The target is a DUF4279 domain-containing protein from Pseudomonadaceae.

Target sequence: MTSTVLVRLIVDTDSEKDMPATEVAAAVSRDFYHPEILDELIREVFNSALEKRYVAQISGLKKLKPEVGVSIRSDEGIRPSFHLSWETLCLISEAGAELDFDPYVF

Starting minibinder sequence: RQLVIKHGGHRFVVSLDLDEATGLVDVRVYPWHNSDVPLVREIVPESELGRERIAELVERAYRVYLAQ

Here is the predicted structure of the unmutated complex.
């Protein structure tokens, strides 16, 4: 059984409403997946956005309509489990981010 | 505290209300439309919240949403 995980932070730069300007502010992937790794990967993409100066602090991301996209692929079609600590949930909430967990990316 | 979770092509608003004295979180999952009635509501210990409980509750809410 081979599992992979990709976490992306997607932002909408809102430069033109008729032509939405979305971009991947940060992305992290692993060739393995265990439920506890999501806390690390989500923290890494938010930290990367700060390092790249998208915002001065996490709460500023709200203006960019942020989305955290989690894609987990499992060869066996088994629905992947995940764990998000309270601290991670609070981080996503503070950023005003939507969390995208699509069950069709097994 | 609130999160928006996308699941099955739909958005759900997940409300998390922590009682710090007990460590219990009142979890309510609402449809994206403005609604006073949650699709799913459950009281969950903070320590268990992330261990598939959010995913399970959102999946349940999705099933309830589709049945309407």
């Amino acid at each position: 059984m081979t599992s992979t995980v990709l976490v992306r932070l997607i932002v909408d730069t809102d430069s033109e409403k008729d032509m939405p300007a979305t971009e991947v502010a940060a992305a992290v992937s692993r060739d393995f997946y265990h439920p506890e790794i999501l806390d690390e990967l989500i923290r890494e993409v938010f930290n990367s956005a700060l390092e790249k100066r998208y915002v001065a602090q996490i709460s500023g991301l709200k203006k960019l309509k942020p989305e955290v996209g989690v894609s987990i692929r499992s060869d066996e079609g088994i629905r992947p489990s995940f764990h998000l600590s309270w601290e991670t949930l609070c981080l996503i909430s503070e950023a005003g981010a939507e969390l995208d967990f699509d069950p069709y990316v097994f | 505290r609130q999160l928006v979770i996308k699941h099955g092509g739909h958005r759900f608003v997940v409300s998390l209300d922590l009682d710090e004295a007990t460590g219990l979180v009142d979890v309510r999952v609402y449809p994206w439309h403005n609604s006073d009635v949650p699709l799913v509501r459950e009281i969950v210990p903070e320590s268990e919240l992330g261990r598939e409980r959010i995913a399970e509750l959102v999946e349940r809410a999705y099933r309830v949403y589709l049945a309407q």

All structures described here, and every gain, loss or lack of change in binding, are computational estimates rather than measurements.

## Variant 1: L49Q+E52N

In the binder's helix, Leu49 packed against target Trp86 and Leu89, while Glu52 hydrogen-bonded to target Ser81 and the Phe82 backbone. In silico, L49Q+E52N left affinity about the same, so the starting design remained the template. Gln49 made no lasting contact, but Asn52 hydrogen-bonded to target His83, perhaps offsetting the lost packing.

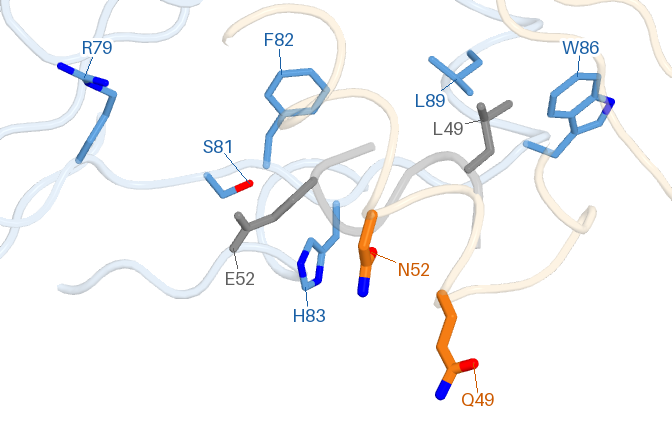
L49Q+E52N near target Ser81, Phe82, His83, Trp86 and Leu89, with old side chains gray, new ones orange and target residues blue. Dashes in these pictures mark polar contacts in a single prediction; the text counts only contacts that most of the models share.

## Variant 2: E46I

Glu46, in the same helix, lay against target Trp86. Predicted binding after E46I remained comparable, and the template was kept. Ile46 found no steady partner and the binder docked differently, so this says little about the original contact.

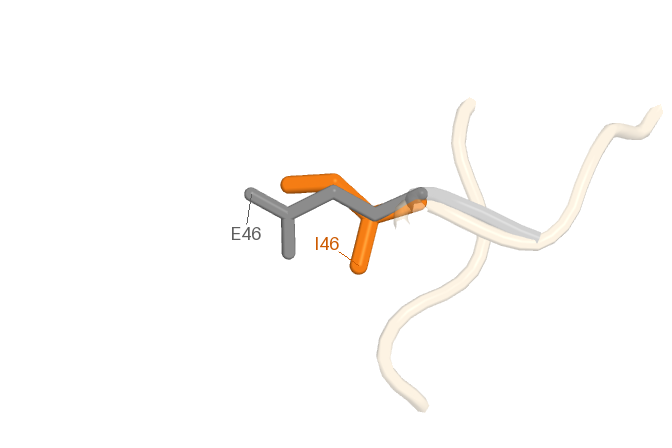
E46I, with the old binder laid onto the new pose and no target residue near enough to draw.

## Variant 3: K6A+E52H

Lys6, in the binder's first strand, formed a salt bridge with target Glu67, touched Asp100 and shared backbone hydrogen bonds with Leu99 and Phe101. Binder Glu52 met target Ser81 and Phe82. By the computation, K6A+E52H appeared to compromise binding and was dropped. No reliable pose emerged. Removing a positive charge beside two acidic target residues may have hurt, but His52 could also be responsible.

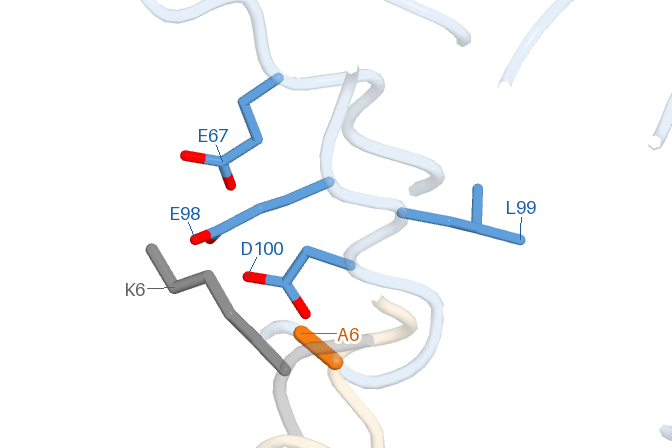
K6A beside target Glu67, Glu98, Leu99 and Asp100.

## Variant 4: K6N+R51Q

Binder Lys6 paired with target Glu67, and Arg51, in the binder's helix, rested on target His83. In the modelled binder, K6N+R51Q sharply reduced binding and was discarded. The binder could not be placed with confidence. Both substitutions traded a positive charge for a neutral amide, and their effects could not be separated.

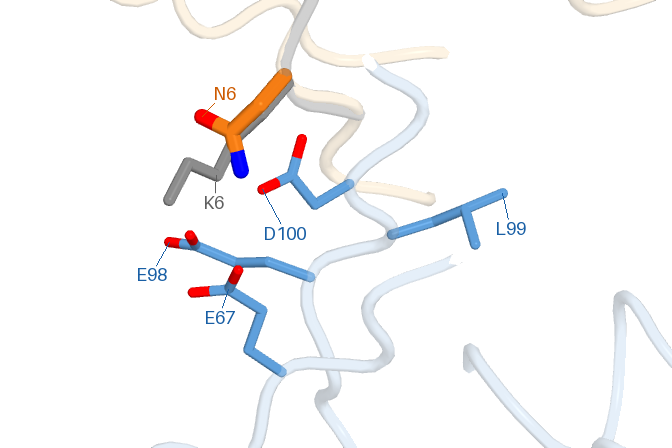
K6N laid onto the earlier pose, near target Glu67, Glu98, Leu99 and Asp100.

## Variant 5: H7Y+E52S

His7, in the binder's first strand, touched target Pro103, and binder Glu52 bonded to target Ser81 and Phe82. In silico, H7Y+E52S raised affinity and became the template. Tyr7 packed against target Phe101, while Ser52 only grazed the loop from Ser81 to His83. Binder Gly50 switched its hydrogen bond from target Leu84 to His83, and the Lys6 salt bridge disappeared. Aromatic packing is a plausible source of the gain, although neither substitution was tried alone.

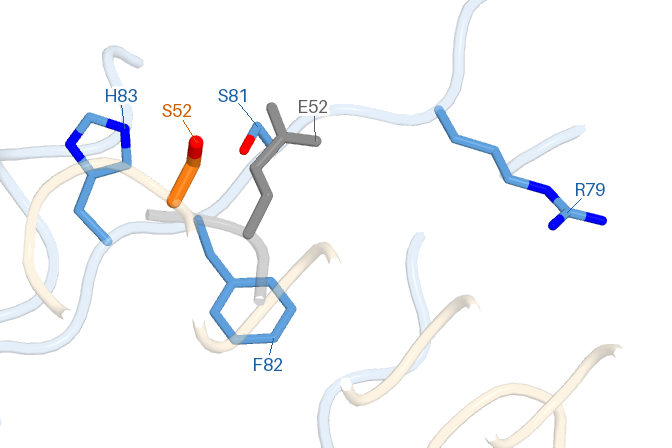
E52S near target Arg79, Ser81, Phe82 and His83.

## Variant 6: L3T+I5R

In the binder's first strand, Leu3 packed against target Leu89 and Ile92, and Ile5 against target Leu99. Predicted binding after L3T+I5R deteriorated, and the template stood. The binder moved to another pose, with Thr3 brushing target Thr22 and Glu23 and Arg5 lacking a stable partner. Polar and charged side chains probably suited the original hydrophobic patch poorly.

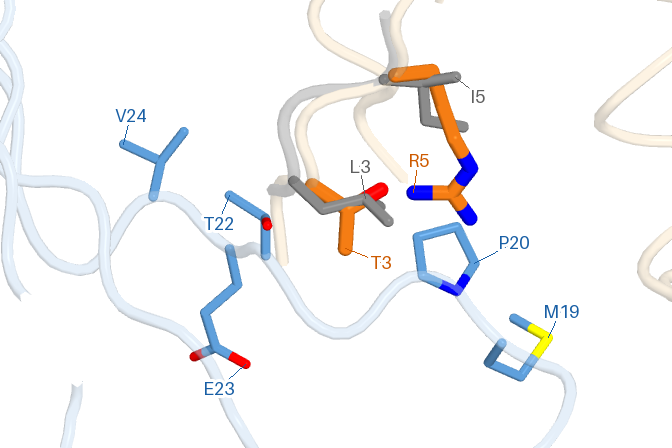
L3T+I5R near target Met19, Pro20, Thr22, Glu23 and Val24, with the old binder laid onto the new pose.

## Variant 7: Q2N+K6N

The backbone of binder Gln2 hydrogen-bonded to target Ser93. Binder Lys6 touched target Asp100 and paired through its backbone with Leu99 and Phe101. Computationally, Q2N+K6N appeared to weaken binding and was not kept. Both asparagines preserved these contacts, but binder Arg1 lost its hydrogen bond to target Cys90, and binder Leu3 left target Ile92. A looser strand end, or less positive charge near the target's acids, may account for the decline.

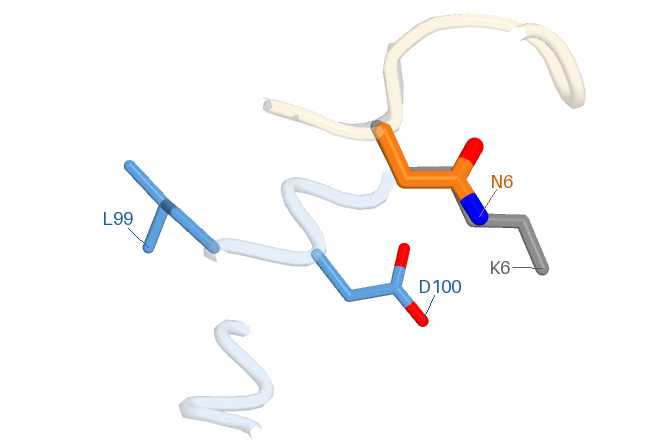
K6N beside target Leu99 and Asp100.

## Variant 8: R51L

In this template, binder Arg51 made only glancing contact with target His83. R51L nevertheless greatly reduced modelled binding and was rejected. No dependable pose was found. This single substitution showed that Arg51 mattered to the prediction, although its sparse contacts did not explain why.

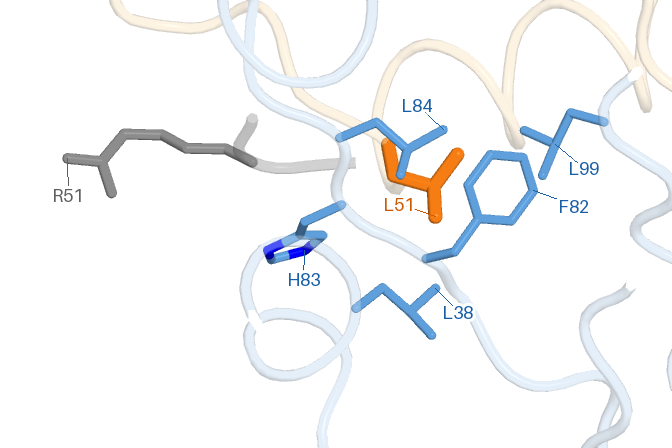
R51L laid onto the earlier pose, near target Leu38, Phe82, His83, Leu84 and Leu99.

## Variant 9: V4A

Val4, in the binder's first strand, packed against target Glu98 and shared backbone hydrogen bonding with Leu99. In silico, V4A lowered affinity, leaving the template unchanged. Ala4 kept both interactions. Its smaller side chain may have covered Glu98 less well, and alanine generally favors strands less than valine does.

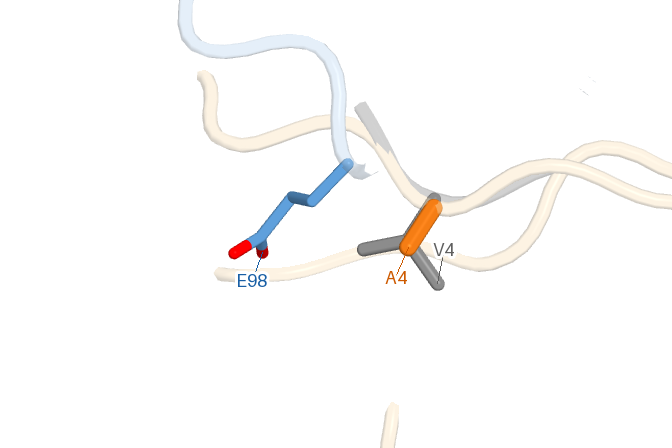
V4A beside target Glu98.

## Variant 10: V4M+Y62E

Binder Val4 lay against target Glu98, whereas Tyr62, in the binder's helix, had no persistent target contact. Predicted binding after V4M+Y62E remained comparable, and the pair was not adopted. Met4 retained valine's contacts, suggesting room for a longer nonpolar side chain. Glu62 formed a salt bridge with target Arg79, without net benefit for the pair.

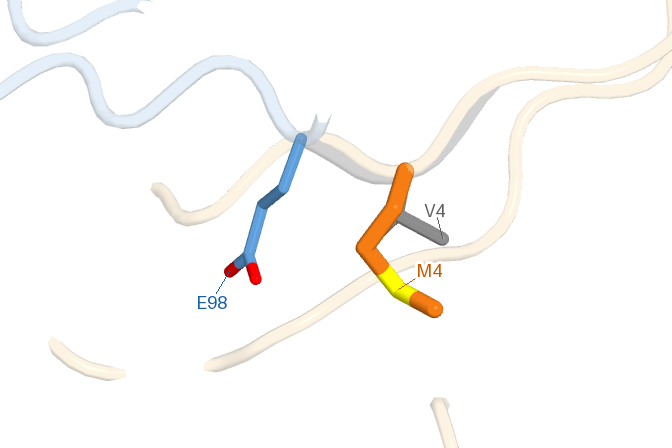
V4M beside target Glu98.

## Variant 11: I54L

Ile54, in the binder's helix, packed against target Phe82. By the computation, I54L appeared to boost binding, and it was carried into the template. Leu54 touched both Phe82 and target Leu89, although binder Leu3 lost contact with the latter. Binder Gly50 also returned from target His83 to its backbone bond with Leu84. Leucine branches farther from the backbone than isoleucine, which probably fitted this hydrophobic surface better.

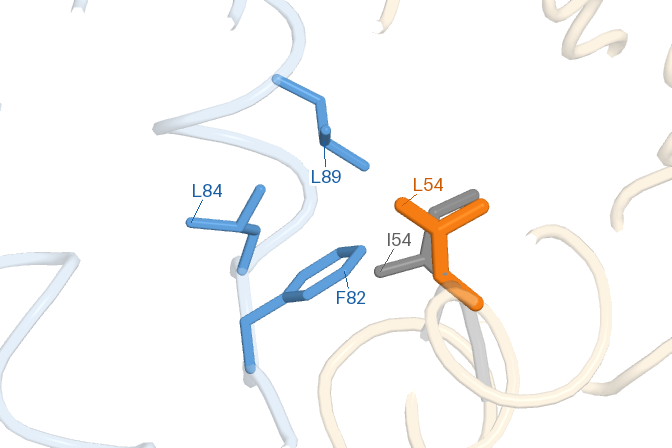
I54L among target Phe82, Leu84 and Leu89.

## Variant 12: R1M+K6R

Binder Arg1 lay against target Trp86, Cys90 and Ser93 and hydrogen-bonded to the Cys90 backbone. Binder Lys6 by now formed salt bridges with target Glu67 and Asp100. In the modelled binder, R1M+K6R strengthened binding and became the template. Met1 gave up the hydrogen bond and packed against Trp86, Leu89 and Cys90, while binder Leu16 left target Leu89. Arg6 preserved the salt bridges and backbone pairing. Either methionine's nonpolar fit or arginine's broader charged group could have supplied the gain.

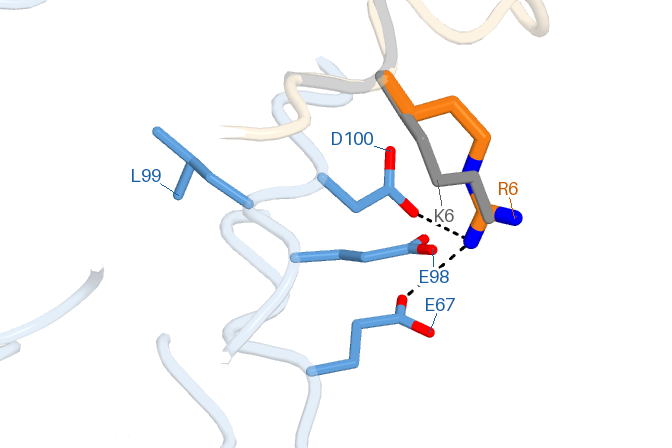
K6R beside target Glu67, Glu98, Leu99 and Asp100.

## Variant 13: G8R+G50E

Gly8, in a binder loop, skimmed target Phe101, and Gly50, in the binder's helix, shared a backbone hydrogen bond with target Leu84. In silico, G8R+G50E lowered affinity drastically and was discarded. The pose shifted, and neither new residue held a target contact. A side chain at position 50 may have blocked the close backbone approach, though Arg8 could also have contributed.

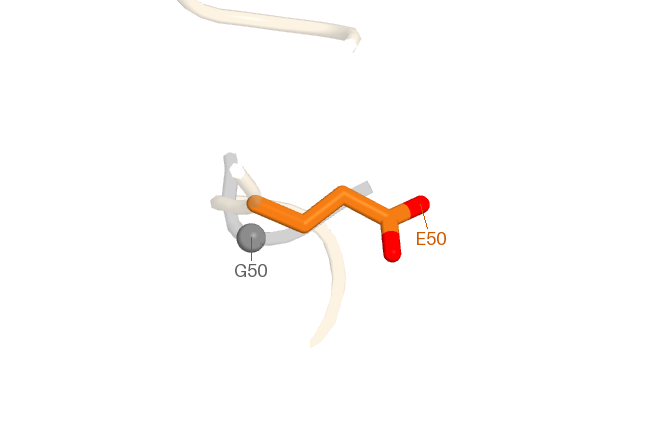
G50E, with the old binder laid onto the new pose and no target residue within drawing range.

## Variant 14: Q2E+D36G

Binder Gln2 bonded through its backbone to target Ser93, while Asp36, in a binder loop, had no regular target partner. Predicted binding after Q2E+D36G deteriorated, so the template was retained. Glu2 kept the bond and Gly36 stayed out of contact, but binder Arg6 lost its salt bridge with target Asp100. The contacts did not reveal how either substitution caused this.

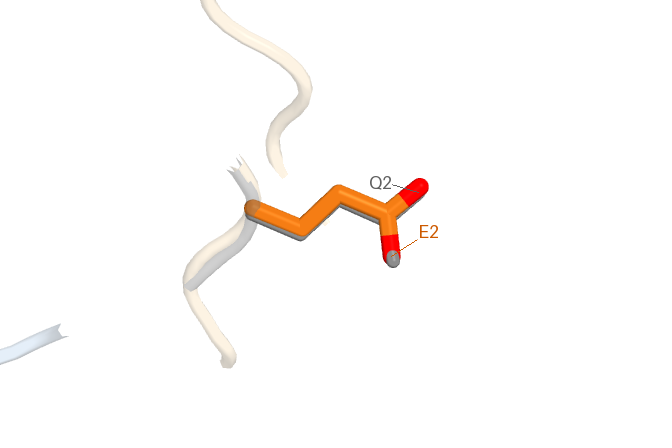
Q2E, with no target residue close enough to show.

## Variant 15: M1H+R51N

Binder Met1 packed against target Trp86, Leu89 and Cys90, and binder Arg51 lightly touched target Phe82, His83 and Leu84. Computationally, M1H+R51N appeared to compromise binding severely and was dropped. His1 did not reach Leu89, Asn51 stayed in marginal contact, and binder Gly50 lost its bond to Leu84. The result fitted the earlier sensitivity at position 51, although poorer packing by histidine may have added to it.

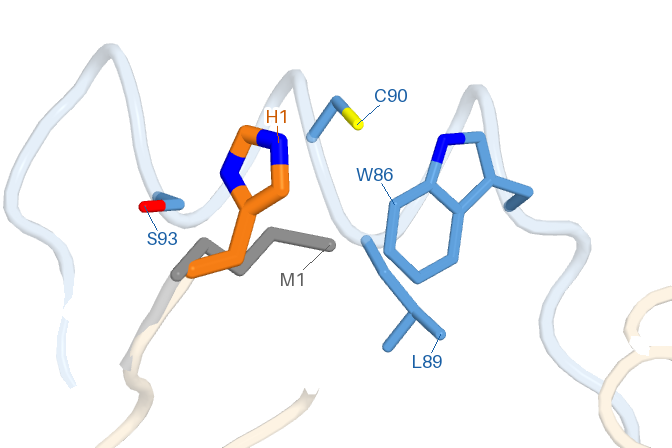
M1H near target Trp86, Leu89, Cys90 and Ser93.

## Variant 16: Q2M+R51L

Binder Gln2 hydrogen-bonded to target Ser93, and binder Arg51 grazed the target loop from Phe82 to Leu84. Q2M+R51L greatly reduced modelled binding and was not kept. Met2 preserved the backbone bond, and Leu51 packed against target Phe82, Leu84, Leu99 and Phe101. However, binder Ile5 left Leu99, Arg6 lost its backbone bond to Phe101, and Glu46 left target Trp86. The new packing may have come at the expense of the strand pairing.

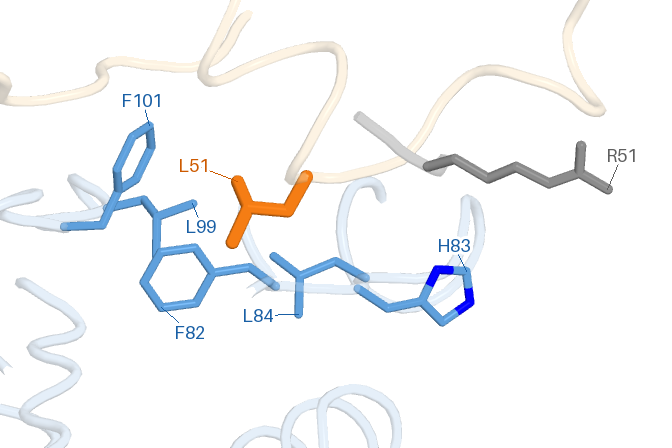
R51L near target Phe82, His83, Leu84, Leu99 and Phe101, with the old binder laid onto the new pose.

## Variant 17: I5V+R11N

Binder Ile5 packed against target Leu99, and Arg11, in the binder's second strand, formed a salt bridge with target Glu98. In silico, I5V+R11N lowered affinity steeply, and the template stayed. Val5 touched target Phe101 instead, Asn11 only hydrogen-bonded to Glu98, and binder Leu54 left target Phe82. Binder Arg6 gained a salt bridge with Glu98, which apparently could not compensate for the smaller hydrophobic residue, the lost charge, or both.

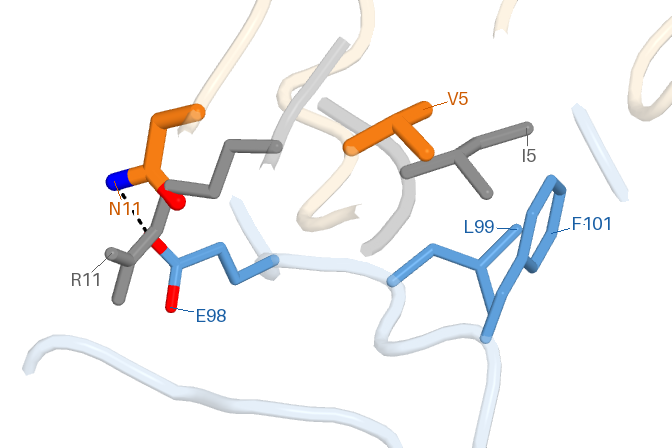
I5V+R11N near target Glu98, Leu99 and Phe101.

## What the predictions favor

The best design combined H7Y+E52S, I54L and R1M+K6R. It was predicted to bind far better than the starting design, through a confidently modelled interface.

Final sequence: MQLVIRYGGHRFVVSLDLDEATGLVDVRVYPWHNSDVPLVREIVPESELGRSRLAELVERAYRVYLAQ

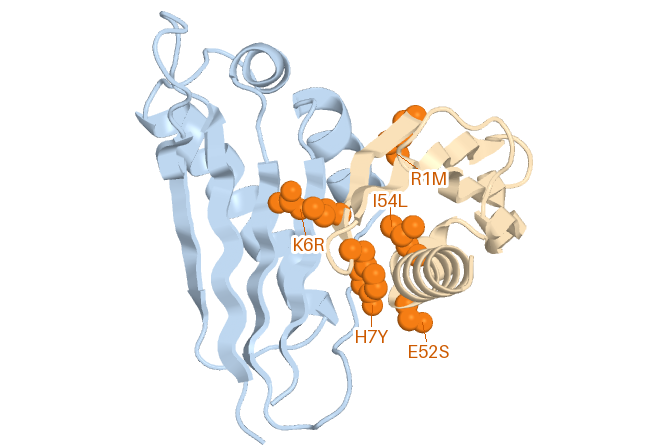
The final complex, with the target pale blue, the binder pale orange and side chains that differ from the start as orange spheres.

The predictions favor a binder strand whose backbone, at positions 4 and 6, pairs with target Leu99 and Phe101. That strand should present nonpolar side chains: Met1 and Leu3 against the target helix from Trp86 to Ser93, Ile5 against Leu99, aromatic Tyr7 against Phe101, and something larger than alanine at position 4. Positive residues at binder positions 6 and 11 complement target Glu67, Asp100 and Glu98. Most of these preferences rest on paired substitutions.

In the binder's helix, the predictions favor Leu54 against target Phe82 and Leu89, Gly50 close to the Leu84 backbone, and Arg51, whose every replacement accompanied a large loss. Position 52 accommodated a small serine. Binder Leu16, Leu18, Val25, Glu46 and Leu49 gather around target Trp86, though the first three went untested.

The changes to avoid are polar residues on the strand's hydrophobic face, loss of the positive charges, and probably bulk at position 50. An added salt bridge or hydrophobic contact did not by itself ensure better predicted binding.